# Reading a nanobody's interface with a Paenibacillus protein

The target is a Paenibacillus protein annotated as "group-specific protein", possibly just one domain of it. The binder is a 114-residue nanobody.

Target sequence: MFHPTIFDNLKVALENIIYDLDNLDSQVLVTGREDILNMADMSRSISIMFEPVPAEGISAEVCLQASLKDLAAELLETPGEEPGCHLTLRFYIQICEEKQTCSAIEKLLYDIWNLHLPPVQILSHHFGDAPGIVNNKIEIAFPQQINENNMSDLPDMVEHMLITIKKLAPFSKA

Starting nanobody: DVQLQESGGGLVQAGGSLRLSCAASGSKSSIFVMGWWRQAPGKEREFVARIVKLIDDDLADSVKGRFTISIDSAENTLALQMNRLKPEDTAVYYCFARGSDDYWGQGTQVTVSS

Co-folded model of the target and the binder:
């Protein structure tokens, strides 16, 4: 039978965790939400954007995505396939445009998350912006898919994101 | 504050098995990384195994295929199943946890006799 609810169940869990931090605990401010069906590749994604209270000049994002392959494996009940969702975390921070700053952030994130691969850092600015400060979009893509069996880990993950924001704050130029 | 309590150490003959456990307790914001390090007499503390919730687990090359690491995430209880033990596995085994800070257990002795 179909399991279209893996994505939906994980989405609701993430929404409950993050919105409770906003509504009940006033620890974060939810700043955005995107719930998207991408018709080009038939993928579904939910992104929840938030920032800490009080502000640290850093915002964060949890992105959960279900691919067509995962949906097909779930719908077809393919033997040996374990359908799941892809999880990506993002942090948005303005930094000094220096290789040393990005290298220090990389080392910090390795330590915080015990990563085997470096996080992706995408530096950007608008044409005409003052030199020396750039936007850094930091991405941590989880290497394994998650499913409903991993639901109990999601609260600890979000709290670990808040810890990450606090440790990134000294780099912020916002 | 987080407290880590190891159990399951002891004396075992080569080729035998032991199961170590580590329970995390106390007030904490999160524990996302848990693992095991060991220290043999006269040697530096060395990595044995680690779980990063939602991401992966990893084992030192010297124990791959013999040791298995697992976690009960709801209870923050970590286990290390050690099979086909060798005398060189003799060490004090320390539980490690990472949240806002790093936490270490007091250690449990594992002794593997010939």
């Amino acid at each position: 039978m179909f399991h279209p609810t893996i994505f939906d169940n994980l989405k609701v869990a993430l929404e409950n965790i993050i919105y409770d931090l906003d509504n009940l605990d006033s620890q974060v401010l939810v700043t955005g939400r995107e719930d998207i069906l991408n018709m080009a590749d038939m993928s579904r994604s939910i992104s929840i954007m938030f920032e800490p209270v009080p502000a640290e000049g850093i915002s964060a994002e949890v992105c959960l995505q279900a691919s067509l392959k995962d949906l097909a494996a779930e719908l077809l009940e393919t033997p040996g396939e374990e359908p799941g969702c892809h999880l990506t975390l993002r942090f948005y921070i303005q930094i000094c445009e220096e290789k040393q700053t990005c290298s220090a952030i990389e080392k910090l994130l390795y330590d915080i998350w015990n990563l085997h691969l470096p996080p992706v850092q995408i530096l950007s600015h608008h044409f005409g912006d003052a030199p020396g400060i750039v936007n850094n979009k930091i991405e941590i893509a989880f290497p394994q898919q998650i499913n409903e069996n991993n639901m109990s880990d999601l609260p600890d993950m979000v709290e670990h994101m808040l810890i990450t924001i606090k440790k990134l704050a000294p780099f912020s130029k916002a | 504050d987080v407290q880590l309590q190891e159990s399951g150490g002891g004396l075992v003959q080569a080729g035998g098995s032991l199961r170590l456990s580590c329970a995390a307790s106390g007030s904490k914001s999160s524990i996302f990384v848990m693992g095991w390090w060991r220290q043999a007499p006269g040697k530096e503390r060395e990595f044995v195994a680690r779980i990063v919730k939602l991401i992966d687990d990893d084992l030192a090359d010297s124990v791959k295929g013999r040791f298995t690491i697992s976690i009960d995430s709801a209870e923050n209880t970590l286990a290390l199943q050690m099979n086909r033990l060798k005398p060189e596995d003799t060490a004090v085994y320390y539980c490690f946890a990472r949240g806002s800070d790093d936490y270490w257990g007091q250690g449990t002795q594992v002794t593997v006799s010939s």

The target's site is largely helical. It takes in the stretch from Asp111 to His116, a loop around Phe142, and the helical surface from Asn150 to Lys167. Numbering runs sequentially along each chain, without an antibody scheme.

All structures here are predicted, and each change is judged by computation rather than measurement. Every mutant is compared with the parent, the best design up to that point.

## The aromatic patch and its polar rim

What happens when the binder's Phe32 becomes Leu? Computed binding goes down. In CDR1, Phe32 rests against the target's Trp113, Asp156, Met157 and His160. Leucine keeps Trp113 and His160 but loses the other two, and the binder's Ser100 leaves the target's Ile163. The smaller side chain seems to fill this patch less completely.

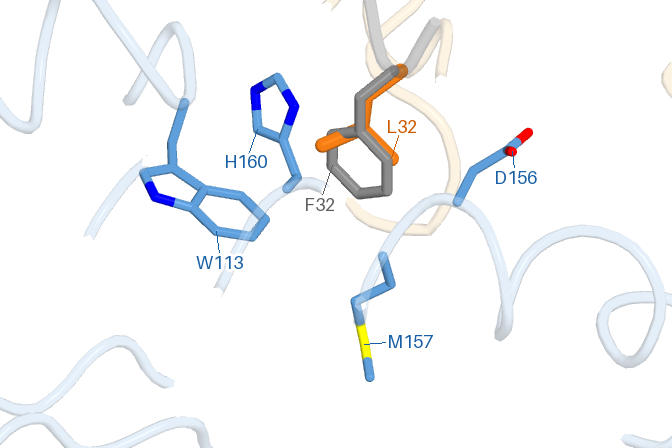
Phe32 to Leu beside Trp113, Asp156, Met157 and His160, with the old side chain gray, the new one orange and target residues blue. Only one of the repeated predictions is pictured each time, with dashes for its possible hydrogen bonds; the text follows the consensus of the predictions, so the two can differ.

How does CDR2 respond to Leu54 to Gln together with Ile55 to Val? Computed binding drops sharply. The parent's Leu54 nestles among the target's Phe142, Asn150, Asp153, Leu154 and Met157, while Ile55 touches Phe142 and Pro143. The mutant cannot be placed reliably, so its contacts are unknown. Lost hydrophobic packing is a plausible cause, but either change could be responsible.

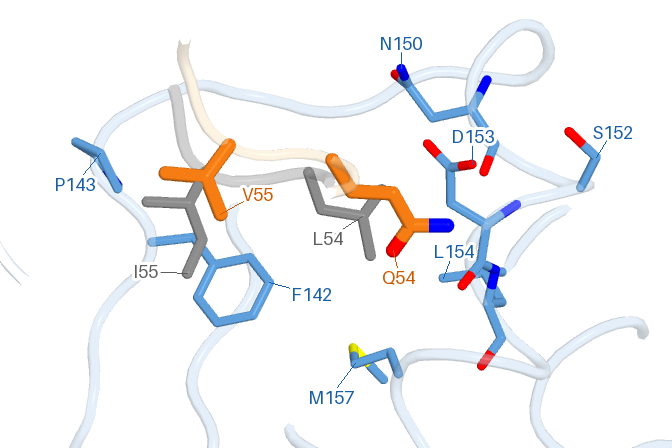
Leu54 to Gln and Ile55 to Val, laid onto the parent's pose near Phe142, Pro143, Asp153 and Met157.

What about Asp56 to Thr in CDR2, paired with Arg98 to Ser in CDR3? Computed binding goes a long way down. Asp56 hydrogen bonds to the target's His116, which threonine merely touches. Arg98 makes a salt bridge and a backbone hydrogen bond with the target's Asp111, whereas the short serine has no lasting contact. Both positions give up polar links, so the loss cannot be assigned to one.

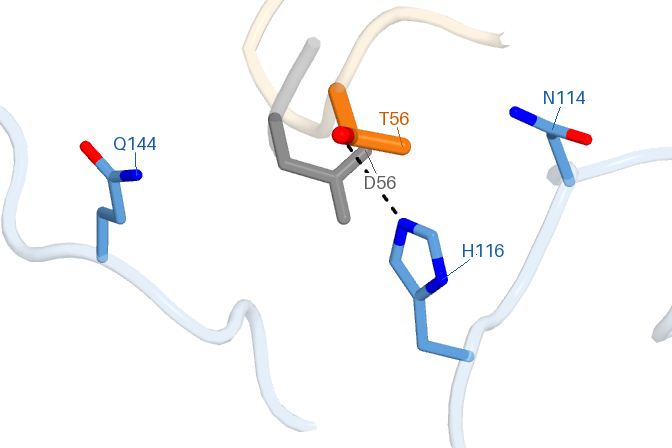
Asp56 to Thr near the target's Asn114, His116 and Gln144.

And Arg98 to Tyr on its own? Computed binding falls. The ring finds the target's Ile112, His160 and Lys167, but both links to Asp111 disappear. The new packing apparently does not repay the loss of a positive charge beside that aspartate.

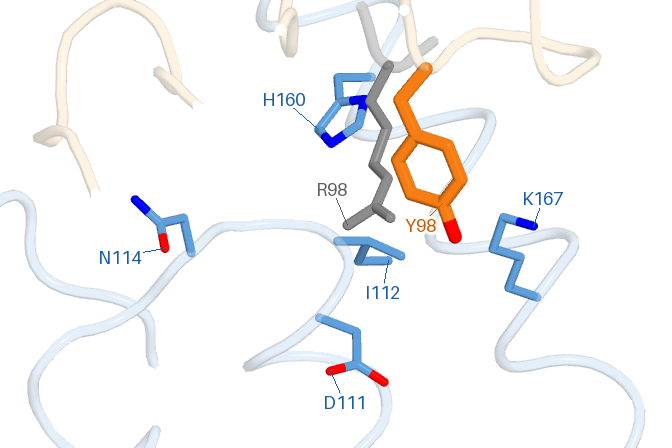
Arg98 to Tyr among the target's Asp111, Ile112, His160 and Lys167.

What does Leu54 to His do? It sends computed binding down. Histidine hydrogen bonds to the target's Asp153, and its backbone bonds to Asn150 and Asp153. However, leucine's contacts with Phe142, Leu154 and Met157 are gone, and the binder's Ile55 comes off Pro143. This pocket appears to value nonpolar packing over extra hydrogen bonds.

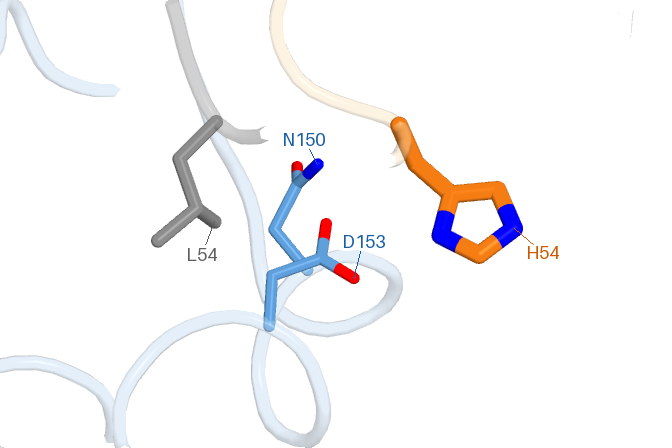
Leu54 to His beside the target's Asn150 and Asp153, with the parent laid onto the mutant's pose.

## CDR1 and the Asp156 helix

What comes of Lys28 to Arg with Ile31 to Phe? Computed binding goes up, and this mutant becomes the parent. Lys28 has no stable contact, while arginine grazes the target's Asp156, Glu159 and Ile163. Position 31 only brushes Asp156 either way. Nearby, the binder's Ser30 gains a hydrogen bond to Asp156 and Phe32 reaches the target's Phe142. The benefit may come from a better seated loop, though neither change is tested alone.

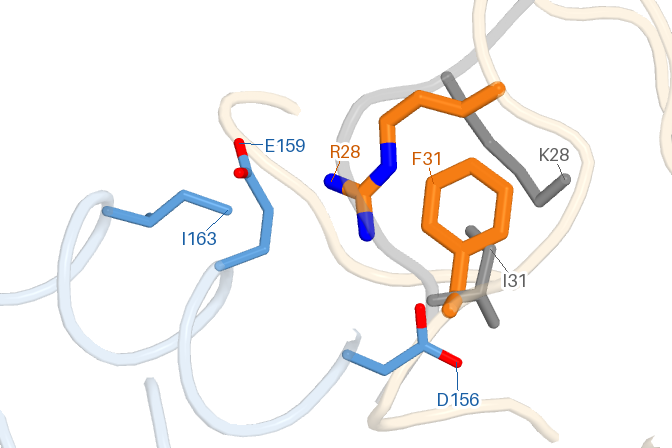
Lys28 to Arg and Ile31 to Phe near the target's Asp156, Glu159 and Ile163.

How do Ser30 to Ala and Phe31 to Tyr fare together? Computed binding goes down. Alanine lacks the hydroxyl that bonds to the target's Asp156, and tyrosine skims that residue just as phenylalanine does. The missing hydrogen bond is the visible difference, although the tyrosine may also contribute.

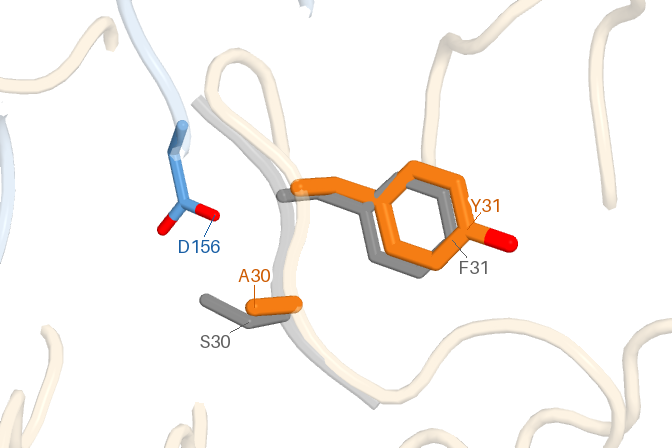
Ser30 to Ala and Phe31 to Tyr beside the target's Asp156.

What if Phe32 to Tyr is combined with Ser100 to Gly in CDR3? Down goes computed binding. Tyrosine holds the target's Trp113, Met157 and His160 but loses Phe142 and Asp156. Position 100 keeps its backbone hydrogen bond to the target's Lys167. That points tentatively to a poor fit for the added hydroxyl, but glycine could also loosen CDR3.

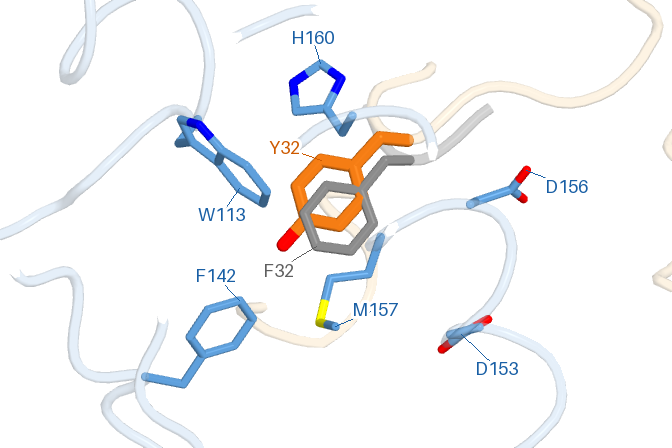
Phe32 to Tyr among the target's Trp113, Phe142, Asp156, Met157 and His160.

What does Phe32 to Leu do in this parent, with Arg28 and Phe31 present? Computed binding is essentially unchanged, and Phe32 stays. Leucine misses the target's Phe142 but retains Trp113, Asp156, Met157 and His160. That is more than it holds in the starting design, suggesting that the cost of a smaller side chain depends on the surrounding loop.

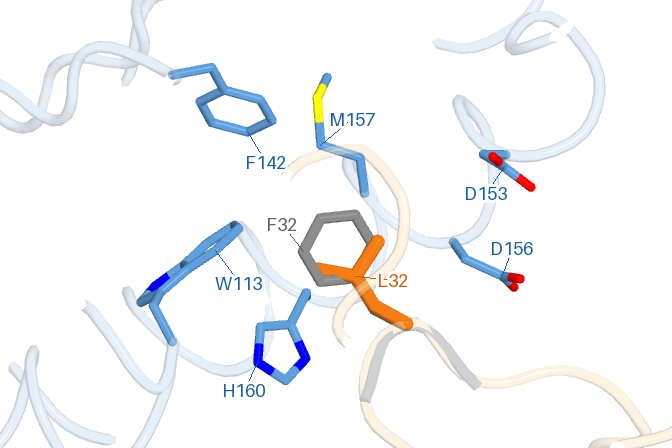
Phe32 to Leu near the target's Trp113, Phe142, Asp156, Met157 and His160.

How about Phe32 to Tyr alongside Ile55 to Thr? Computed binding declines. Tyrosine keeps only the target's Trp113 and His160. Where isoleucine leans on Phe142 and Pro143, threonine just grazes Phe142 and Gln144, and the binder's Asp56 loses its bond to His116. Each change brings a hydroxyl to a largely nonpolar contact, and either may account for the decline.

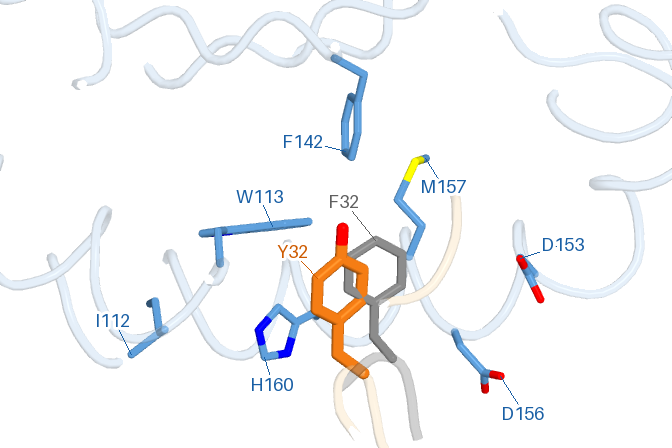
Phe32 to Tyr, with the target's Trp113, Phe142, Met157 and His160.

## Around Asp111, Asn114 and His116

What follows from Arg98 to Lys? Computed binding rises, and Lys98 is carried forward. In the parent, arginine hydrogen bonds only to the backbone of the target's Asp111. Lysine forms a salt bridge with that residue and also lies against His160. Its slimmer tip may place the same positive charge more comfortably.

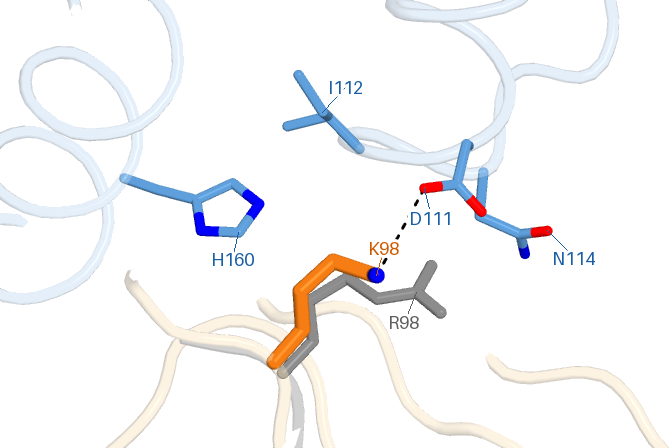
Arg98 to Lys near the target's Asp111, Asn114 and His160.

What is the effect of Phe32 to Gly plus Arg50 to Glu in CDR2? Computed binding plunges. Glycine leaves the patch around the target's Trp113 without a partner, and glutamate loses arginine's hydrogen bond and packing with Asn114. The pose shifts: the binder's Phe31 moves onto Trp113, while Ser30 loses its bond to Asp156 and Lys98 its salt bridge to Asp111. With so much rearranged, the two changes cannot be disentangled.

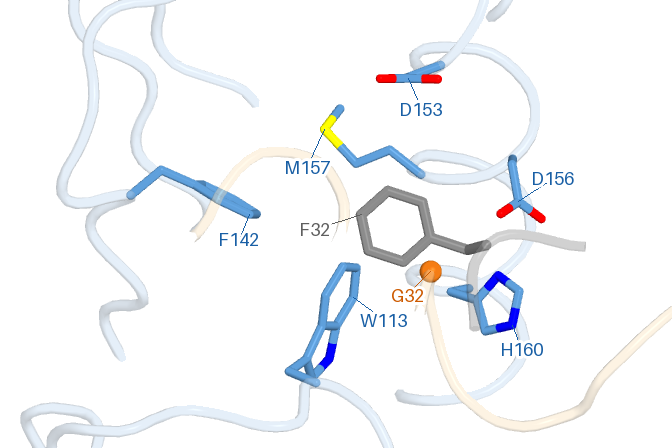
Phe32 to Gly beside the target's Trp113, Phe142, Met157 and His160.

Where do Arg28 to Glu and Asp56 to Gln lead? Computed binding goes up, and both enter the parent. Glu28 has no persistent contact, giving up arginine's faint touch on the target's Glu159 and Ile163. Gln56 trades aspartate's hydrogen bond to the target's His116 for one to the Asn114 backbone, while still resting on His116. The binder's Asp58 now bonds to His116, and Lys98 to the Asp111 backbone. This richer network may explain the gain, but Glu28 could share the credit.

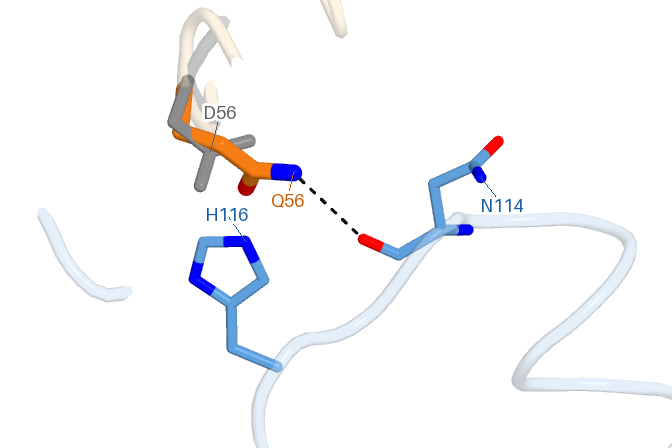
Asp56 to Gln beside the target's Asn114 and His116.

What happens with Lys98 to Met? Computed binding goes down. Lysine here hydrogen bonds to the target's Asn114 and the backbone of Asp111. Methionine is similarly long but has no amino group, and settles against Ile112 and His160 instead. As with tyrosine, packing seems a poor substitute for a charged hydrogen bond donor.

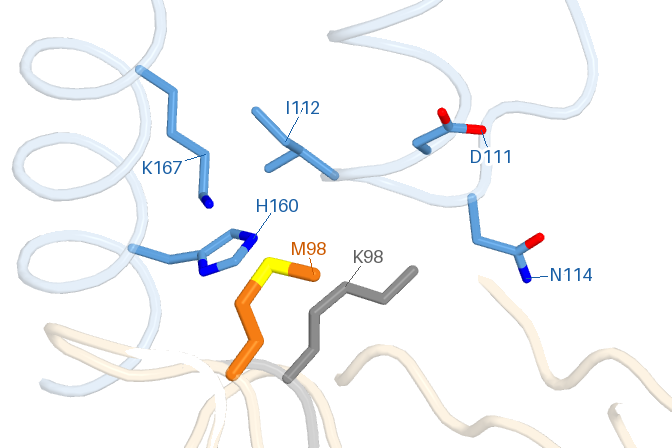
Lys98 to Met among the target's Asp111, Ile112, Asn114 and His160.

## CDR2 and the neighboring loops

How does the interface respond to Ser30 to Pro with Val52 to Met? Computed binding falls steeply. Proline touches the target's Asp156 but cannot donate serine's hydrogen bond. In CDR2, methionine adds the target's Trp113 to valine's contact with Asn114, yet the binder's Ile55 leaves Phe142, and Gln56 and Asp58 lose their bonds to the Asn114 backbone and His116. A stiffened CDR1, a crowded CDR2 or both could be the cause.

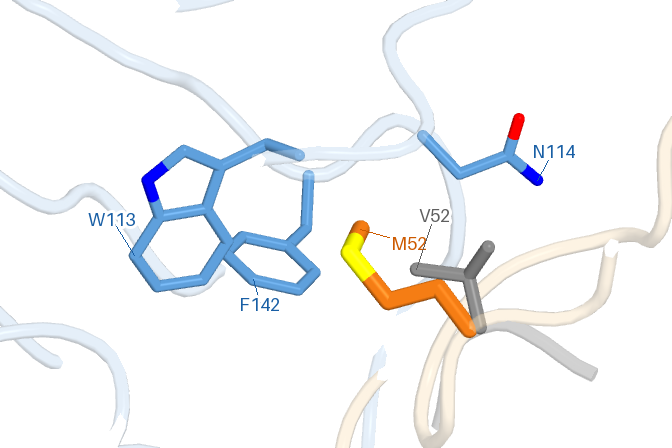
Val52 to Met near the target's Trp113, Asn114 and Phe142.

And Leu54 to Trp together with Ser100 to Gly? Computed binding goes far down. Tryptophan reaches the target's Leu87 and Ile146 and keeps Asn150 and Asp153, but abandons Phe142 and Met157. Gly100 makes a backbone hydrogen bond to the target's Lys167, which serine scarcely touches. Elsewhere, the binder's Phe32 loses Phe142 and Ile55 loses Pro143. The large ring probably disturbs this cluster, though glycine's share is unknown.

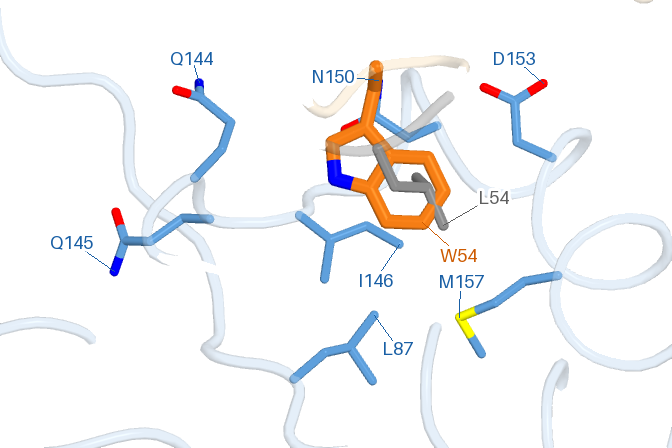
Leu54 to Trp among the target's Leu87, Ile146, Asn150, Asp153 and Met157.

## What this target wants

The best design differs from the start by Lys28 to Glu, Ile31 to Phe, Asp56 to Gln and Arg98 to Lys. Its computed binding is far above the starting level, and its interface is predicted with confidence.

Final nanobody: DVQLQESGGGLVQAGGSLRLSCAASGSESSFFVMGWWRQAPGKEREFVARIVKLIQDDLADSVKGRFTISIDSAENTLALQMNRLKPEDTAVYYCFAKGSDDYWGQGTQVTVSS

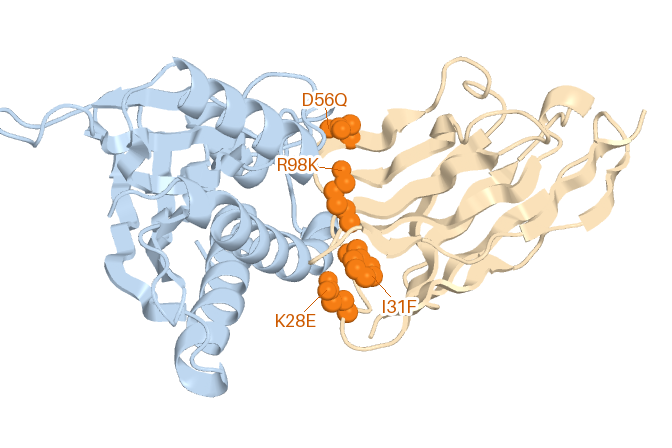
The final complex, with the target pale blue, the binder pale orange and side chains that differ from the start as orange spheres.

The predictions favor a hydrophobic center, with the binder's Phe32, Leu54 and Ile55 covering the target's Trp113, Phe142, Pro143 and Met157. Phenylalanine is the dependable choice at 32, although leucine matches it in one background. Position 54 does best with leucine, and 55 with isoleucine.

Around that center, they favor well-placed polar groups. The clearest is a positive side chain at binder position 98, preferably lysine, facing the target's Asp111 and Asn114. The best design also pairs its Ser30 and Lys53 with the target's Asp156, and its Gln56 and Asp58 with Asn114 and His116, while Arg50 and Val52 rest on Asn114. Glu28 and Phe31 come from paired changes and make little or no contact, so their individual value is uncertain.

On single changes, the predictions argue against histidine at 54 and uncharged packing residues at 98. Paired changes also counsel against tyrosine or glycine at 32, glutamine or tryptophan at 54, extra bulk at 52, reversing the charge at 50 and removing the hydroxyl at 30. Here, new contacts tend not to raise computed binding when they displace the hydrophobic center or the polar links around it.